# Mutational analysis of a nanobody designed against a DUF5615 family PIN-like protein

The target is a DUF5615 family PIN-like protein from a Solirubrobacterales bacterium.

Target sequence: MRLLLDEQISGTVADRLREHGHDVRAVTADRVLRRLSDRQVFEVAQREERVVVTYNRGDFEAIVRERAAAGQAHRGLVIVHPIRFPSSQLARLVDALDDQIPRLPRGGSFVVWLQERRPVRS

Starting nanobody (VHH), numbered sequentially along the chain: EVQLVESGGGLVQAGGSLGLSCSASGLILSLMTTGWYRQAPGKQREFVARISSSGGIGYADTVKGRFTISRDNAKNTVYLQMNSLKPEDTAVYYCSSEDDLLKRYWGQGTLVTVSS

In silico complex, binder last:
Amino acid sequence: MRLLLDEQISGTVADRLREHGHDVRAVTADRVLRRLSDRQVFEVAQREERVVVTYNRGDFEAIVRERAAAGQAHRGLVIVHPIRFPSSQLARLVDALDDQIPRLPRGGSFVVWLQERRPVRS
Amino acid sequence: EVQLVESGGGLVQAGGSLGLSCSASGLILSLMTTGWYRQAPGKQREFVARISSSGGIGYADTVKGRFTISRDNAKNTVYLQMNSLKPEDTAVYYCSSEDDLLKRYWGQGTLVTVSS
């Protein structure tokens, strides 16, 4: 599973996920991608076969709806809730993505909310 | 001050086992993600295993099924049990912890040598 993290997600999150063996690209770590609109970023993700991960539900859901209306598939969209994954708790976001990446739907054209990792019983 | 201290490194024959520990002061490991990294001579440091504050565990593919990470919250210590050791496991093993903002703390490392 290949990911593209949008500009509101810290590049340090991408660095950790890459250390853990995930194929992750970050808008924040790429001067060219940072200049692009959300639509243009989404198109890059499609060409590179990457699932977009974003806090920006409204903009990316609108793009997905337009594609669906045109009969066009996409690689998937993971939406991050800012209350459940605040910028003060980046470790929680890494933990959740580590858990969820292997569990994402294989067929593309999905829109899901990122779930918190359930605590392991001691 | 913050300190992570690894112990348990040494010389072991291929096929053998070795247990590493990482003890912390100035940090509460139950609230952090703590992991093991290793660096062989002339190579880049690589991820081995992690245990998160939620208890989530992950391993590098090269060690899955042979290594086990665990945490004892009462002793503020994280362990790495290494079984079925191979010469390619020879490296300096580092403990690392990170806080909510992914700020990292590192130990000094402990040498593991696996002879054929």

Every structure and binding outcome described here is computed rather than measured.

## L102F/R104K

The CDR3 variant L102F/R104K ranks far lower than the starting design, which serves as the parent sequence until a variant outranks it. In the parent, binder L102 nestles among the target's helical residues T12, V13, R16, L90, A91 and V94, while binder R104 lies against target R16 and forms a salt bridge with target E19. The variant cannot be placed reliably on the target. Phenylalanine may be too bulky, or lysine a poor substitute for the flat guanidinium group, but the two effects cannot be separated.

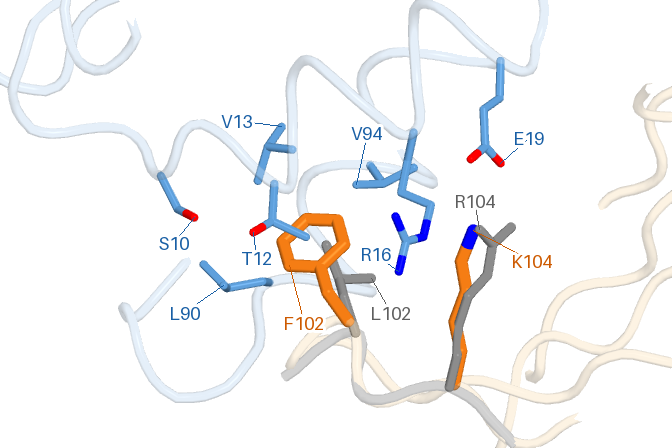
L102F/R104K overlaid on the parent pose, with old side chains in gray, new ones in orange and target residues, including V13, R16, E19 and L90, in blue. Only one of the repeated predictions is pictured each time, with dashes for its possible hydrogen bonds; only those that persist from model to model count as bonds in the text.

## R50K/E98D

R50K/E98D is predicted to bind much worse than the parent sequence. Binder R50, in CDR2, normally rests on target H20 and pairs with target D98, and binder E98, in CDR3, pairs with target R16. Both mutations preserve charge but shorten the side chain, and no dependable binding mode emerges. Reach or geometry may therefore matter for at least one of these salt bridges.

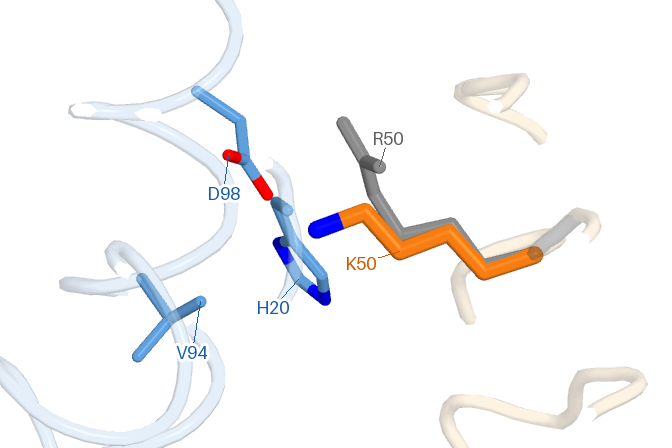
R50K superimposed on the parent pose beside target H20, V94 and D98.

## G56D/L101K

Combining G56D in CDR2 with L101K in CDR3 lowers the ranking. The new aspartate packs against target R117 and V120, which glycine only grazes, and forms a salt bridge with R117. The lysine, however, gives up most of leucine's contact with target S88. Elsewhere, binder F47 and R50 stop packing against target H20 and D98, respectively, and binder S52 loses its hydrogen bond to target D95. These losses appear to outweigh the added ion pair.

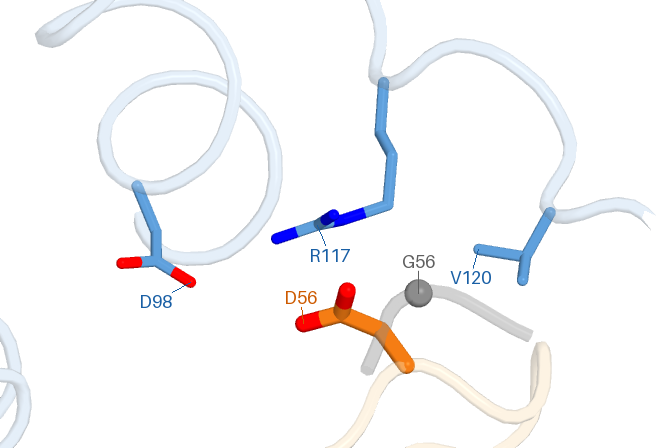
G56D with target D98, R117 and V120.

## D100F/L101N

The variant D100F/L101N ranks below the parent sequence. Binder position 100 keeps its main-chain hydrogen bonds to the backbone of target L90 and A91, and the new ring adds packing against target Q89. Asparagine at binder position 101 only skims target S88, Q89 and L90. This variant alone does not show which CDR3 mutation is responsible.

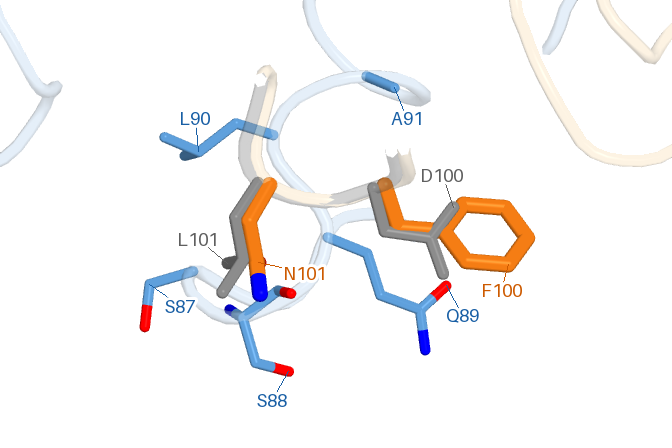
D100F/L101N alongside target residues S87 to A91.

## G56D/R104Y

Predicted binding is far worse with G56D/R104Y, and the nanobody's position on the target becomes uncertain. Tyrosine cannot reproduce the salt bridge between binder R104 and target E19, which is one plausible cause. G56D also appears in an earlier lower-ranking variant, so either mutation could contribute.

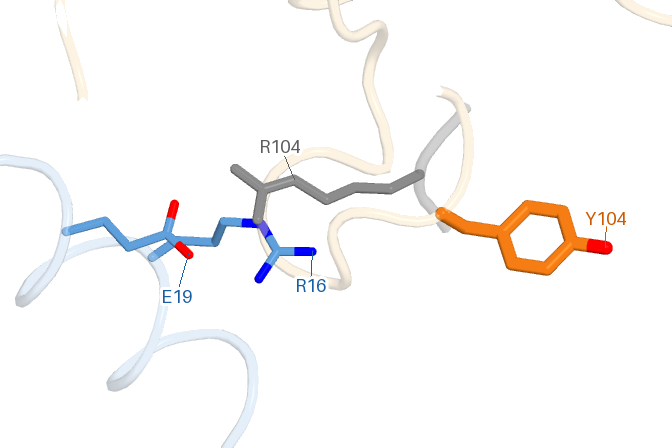
R104Y laid over the parent pose near target R16 and E19.

## L101N

On its own, L101N ranks about level with the parent sequence, which is retained. Leucine's packing against target S88 gives way to glancing contacts along target S87 to L90, so that packing seems to contribute little. The result also points to D100F as the source of the decline in D100F/L101N, at least in that combination, although the contacts do not reveal why.

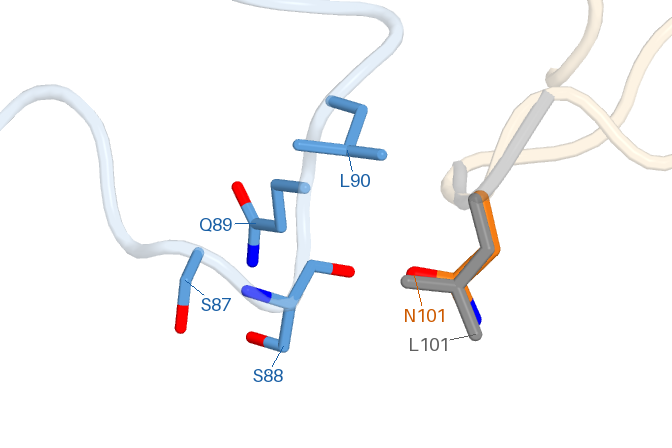
L101N next to target S87, S88, Q89 and L90.

## G56D

The single mutation G56D ranks far below the parent sequence. The salt bridge to target R117 forms again, and the same interactions disappear: binder F47 packing with target H20, binder R50 packing with target D98, and the hydrogen bond from binder S52 to target D95. G56D is thus enough to cause these losses, perhaps by displacing CDR2. The contacts do not explain why the penalty is smaller alongside L101K.

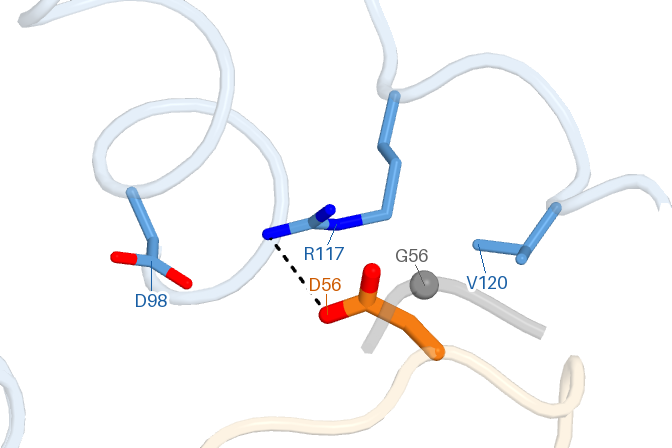
The G56D site and target residues D98, R117 and V120.

## L102V/R104F

L102V/R104F is predicted to bind far worse and yields no trustworthy model of the complex. Valine is hydrophobic but shorter than leucine, and may underfill the space among target V13, L90 and V94. Phenylalanine at binder position 104 removes the charge that pairs with target E19. Either change could account for the result.

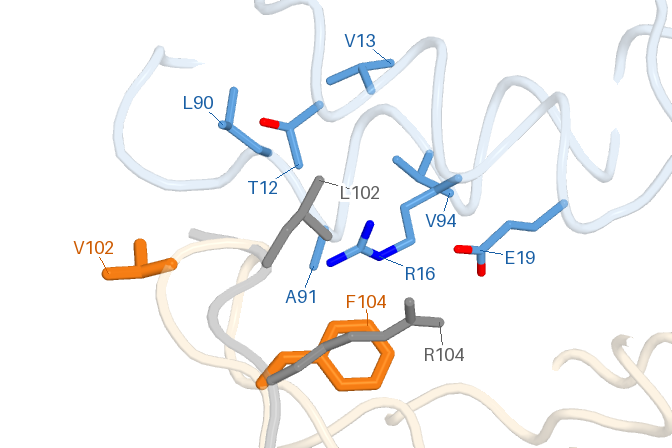
L102V/R104F placed on the parent pose among target residues including V13, R16, E19, L90 and V94.

## E98T

E98T alone sends the ranking far lower. Binder E98 forms a salt bridge with target R16 in the parent sequence, and with a short, neutral threonine there the complex is no longer confidently modelled. Because target R16 also lies close to the positive binder R104, the glutamate may additionally offset repulsion between these arginines.

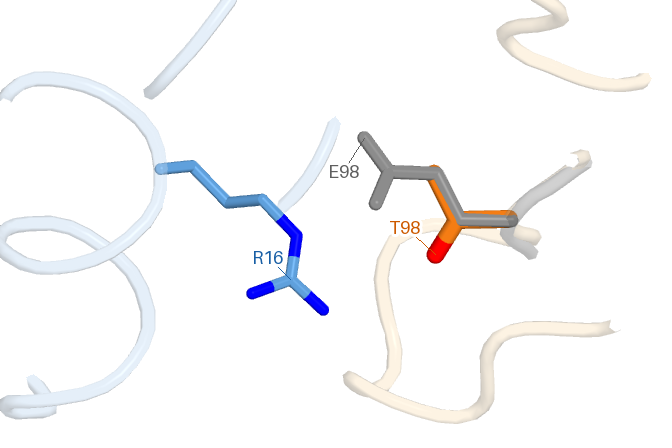
E98T overlaid on the parent pose with target R16.

## L101M

L101M leaves the ranking essentially unchanged and is not carried forward. Methionine keeps leucine's contact with target S88 and extends to target L90, while binder F47 gains packing against target E19. These additions bring no evident benefit. Together with L101N, the result suggests that binder position 101, beside a target loop, tolerates both polar and hydrophobic neutral side chains.

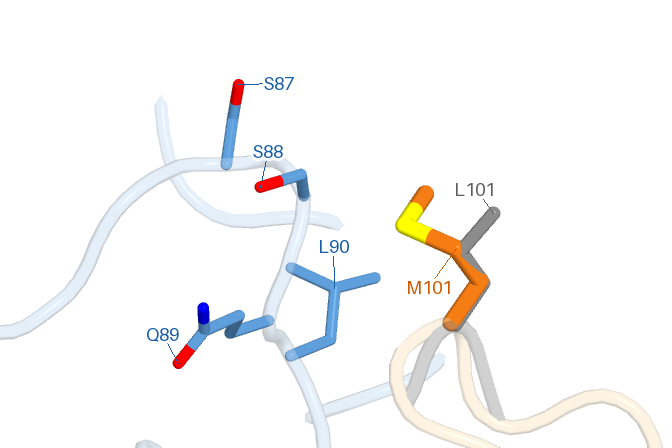
L101M beside target S87, S88, Q89 and L90.

## R104S

With R104S, the nanobody ranks much lower than the parent sequence and has no well-defined placement. Serine can neither pair ionically with target E19 nor offer a long side chain to lie against target R16. Removing a positive charge near R16 might seem helpful, but arginine's favorable interactions apparently outweigh that repulsion.

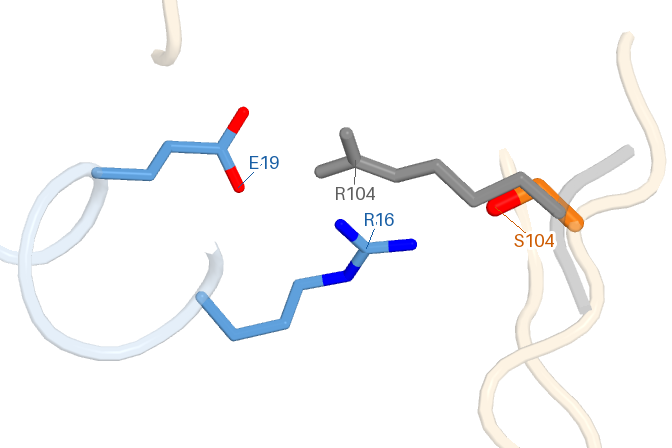
R104S with target R16 and E19.

## L102N

The variant L102N is predicted to bind much worse, with no reliable bound arrangement. Asparagine resembles leucine in size and branching, but would bring a polar amide into the largely nonpolar pocket lined by target V13, L90, A91 and V94. Approximate shape without hydrophobicity appears insufficient here.

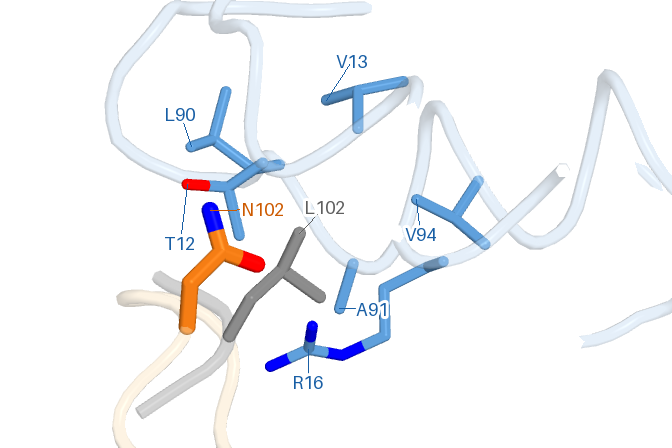
L102N superimposed on the parent pose among target T12, V13, R16, L90, A91 and V94.

## L102Y

A far lower ranking follows from L102Y. Where leucine fits between the target helices carrying V13 and L90, tyrosine would have to insert a larger, rigid ring and a hydroxyl group, and the model no longer settles on a binding mode. The pocket may be too small for an aromatic side chain, an interpretation that also fits L102F/R104K.

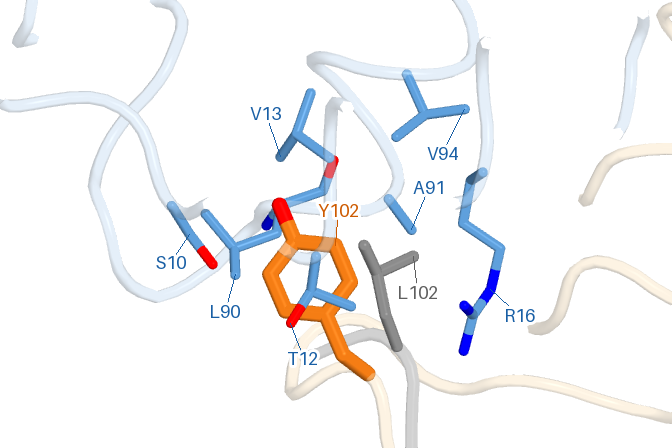
L102Y laid over the parent pose with target residues including S10, V13, R16, L90 and V94.

## S54Y

S54Y, in CDR2, ranks higher and becomes the new parent sequence. The original serine hydrogen-bonds to target D95, and its backbone to that of target V120. Tyrosine gives up both bonds and instead lies against target A91, R92 and D95, on the surface of a helix. Elsewhere, the backbone of binder G56 gains a hydrogen bond to target D95, binder F47 gains packing against target E19, and binder R50 is no longer close to the like-charged target R117. The broad ring probably covers this helical surface better than serine can, while G56 supplies D95 with a replacement polar partner.

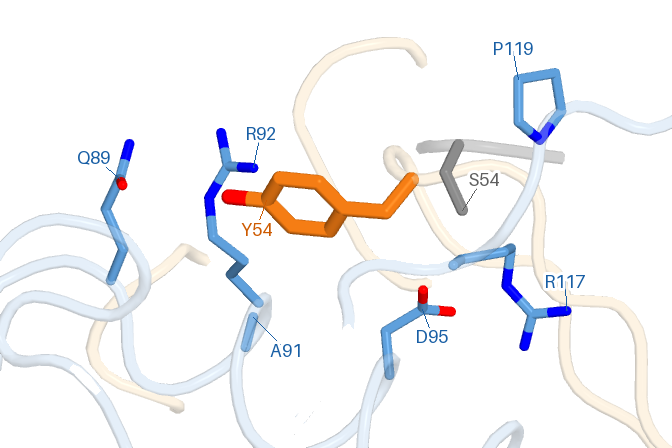
S54Y with target Q89, A91, R92, D95, R117 and P119.

## G55L

Added to the S54Y parent sequence, G55L is predicted to bind worse. Like glycine, leucine at this CDR2 position only brushes target R117, so the larger side chain adds no substantial packing. Meanwhile, the backbone hydrogen bond from neighboring binder G56 to target D95 disappears. Glycine can adopt backbone angles that are unfavorable for other residues, and may allow the loop shape that this bond requires.

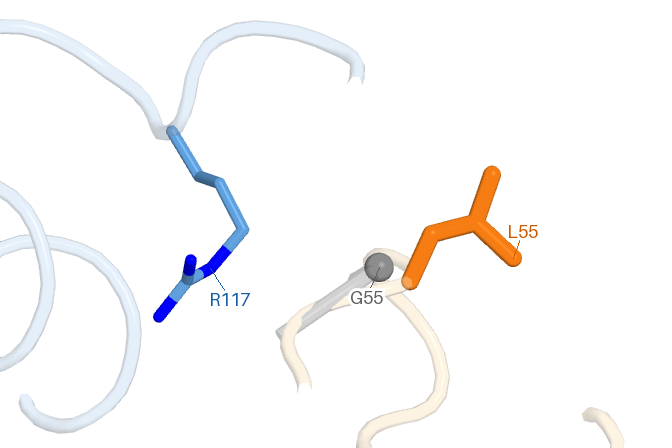
G55L near target R117.

## D99F

The CDR3 mutation D99F ranks much lower than the parent sequence. Binder D99 makes only marginal contact with target A91, yet the phenylalanine variant cannot be positioned with confidence. Direct contacts do not explain so large an effect. The aspartate may help shape the loop that presents binder E98, D100 and L102, or the ring may crowd the nearby target surface.

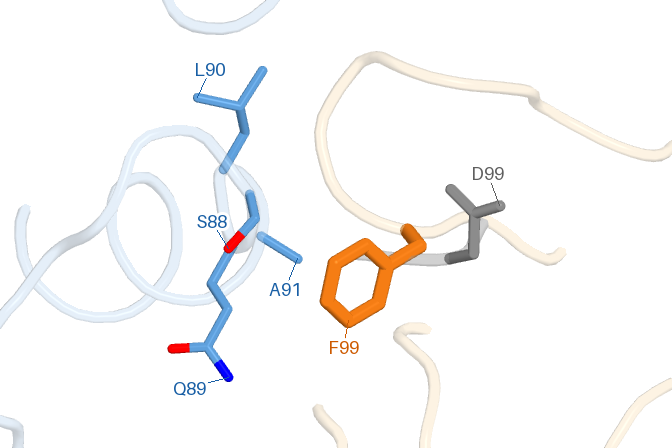
D99F placed on the parent pose next to target S88, Q89, L90 and A91.

## L31E/T33S

The CDR1 variant L31E/T33S is predicted to bind better, and both mutations join S54Y in the parent sequence. Binder position 31 has no consistent contact with the target as either leucine or glutamate, and position 33 only grazes target A91 as either threonine or serine. The one change elsewhere is that binder R50 again lies near target R117, which would not be expected to help. The contacts therefore leave the gain unexplained. An indirect effect on loop conformation is possible, and neither mutation can be credited individually.

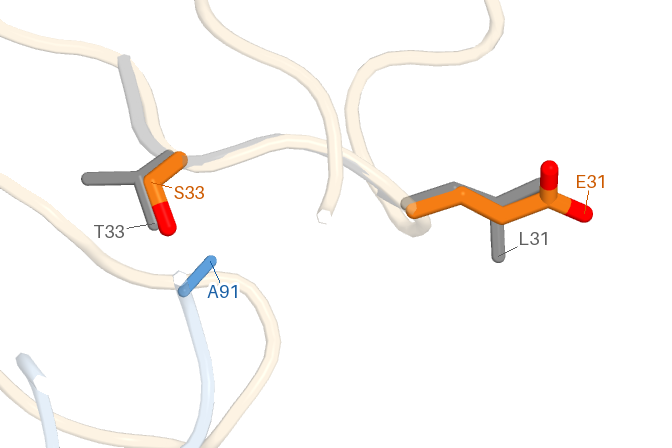
L31E/T33S with target A91.

## L102D

L102D ranks far below the updated parent sequence and is not kept. In that parent, binder L102 still sits among target T12, V13, L90, A91 and V94, with a backbone hydrogen bond to target R16. With aspartate, no credible complex is obtained. Burying a carboxylate in this mostly nonpolar pocket probably costs more than the nearby positive charge of target R16 could repay.

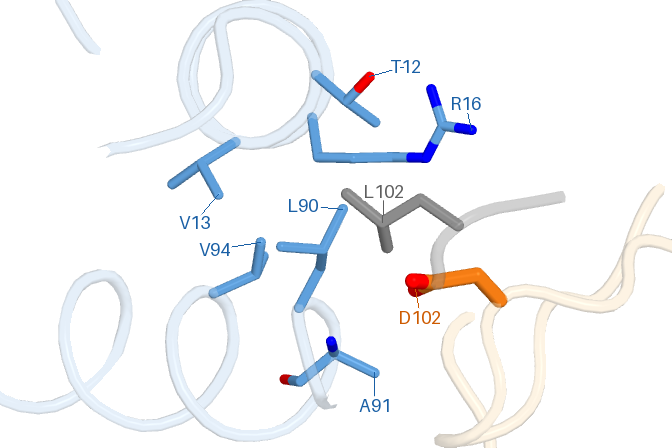
L102D overlaid on the parent pose among target T12, V13, R16, L90, A91 and V94.

## L31E/T33S/S54Y and the preferences of the target

The best design overall carries L31E/T33S/S54Y. It ranks far higher than the starting nanobody, and its interface is predicted with confidence.

Final sequence: EVQLVESGGGLVQAGGSLGLSCSASGLILSEMSTGWYRQAPGKQREFVARISSYGGIGYADTVKGRFTISRDNAKNTVYLQMNSLKPEDTAVYYCSSEDDLLKRYWGQGTLVTVSS

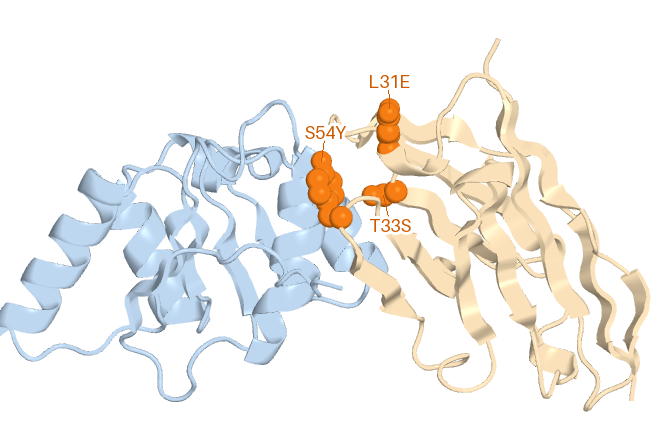
The whole final complex, with the target in pale blue, the binder in pale orange and the side chains of L31E/T33S/S54Y as orange spheres.

The predictions favor a binder that combines a hydrophobic anchor with closely matched charges. In CDR3, leucine at position 102 fills the pocket around target V13, L90, A91 and V94. Glutamate at binder position 98 pairs with target R16, and arginine at 104 with target E19. Single mutations at each of these positions sharply weaken predicted binding. The backbone of binder D100 adds hydrogen bonds to target L90 and A91, whereas binder position 101 accepts leucine, methionine or asparagine about equally.

In CDR2, the models favor tyrosine over serine at position 54, against target A91, R92 and D95, with glycines at binder positions 55 and 56. Binder S52 and the G56 backbone hydrogen-bond to target D95, and binder R50 engages target H20 and D98, although R50 is never mutated alone. Framework residues Y37 and F47 complete the interface at target E19 and H20. The CDR1 pair E31 and S33 is also favored, for reasons the contacts do not show.

The predictions argue against polar, charged or bulky aromatic residues at binder position 102, removal of the charges at 98 or 104, and phenylalanine at 99 and probably 100. They also disfavor leucine at 55, aspartate at 56 and the charge-preserving pair R50K/E98D. Extra contacts alone do not ensure better predicted binding: even a new salt bridge can accompany a large decline when existing interactions are lost.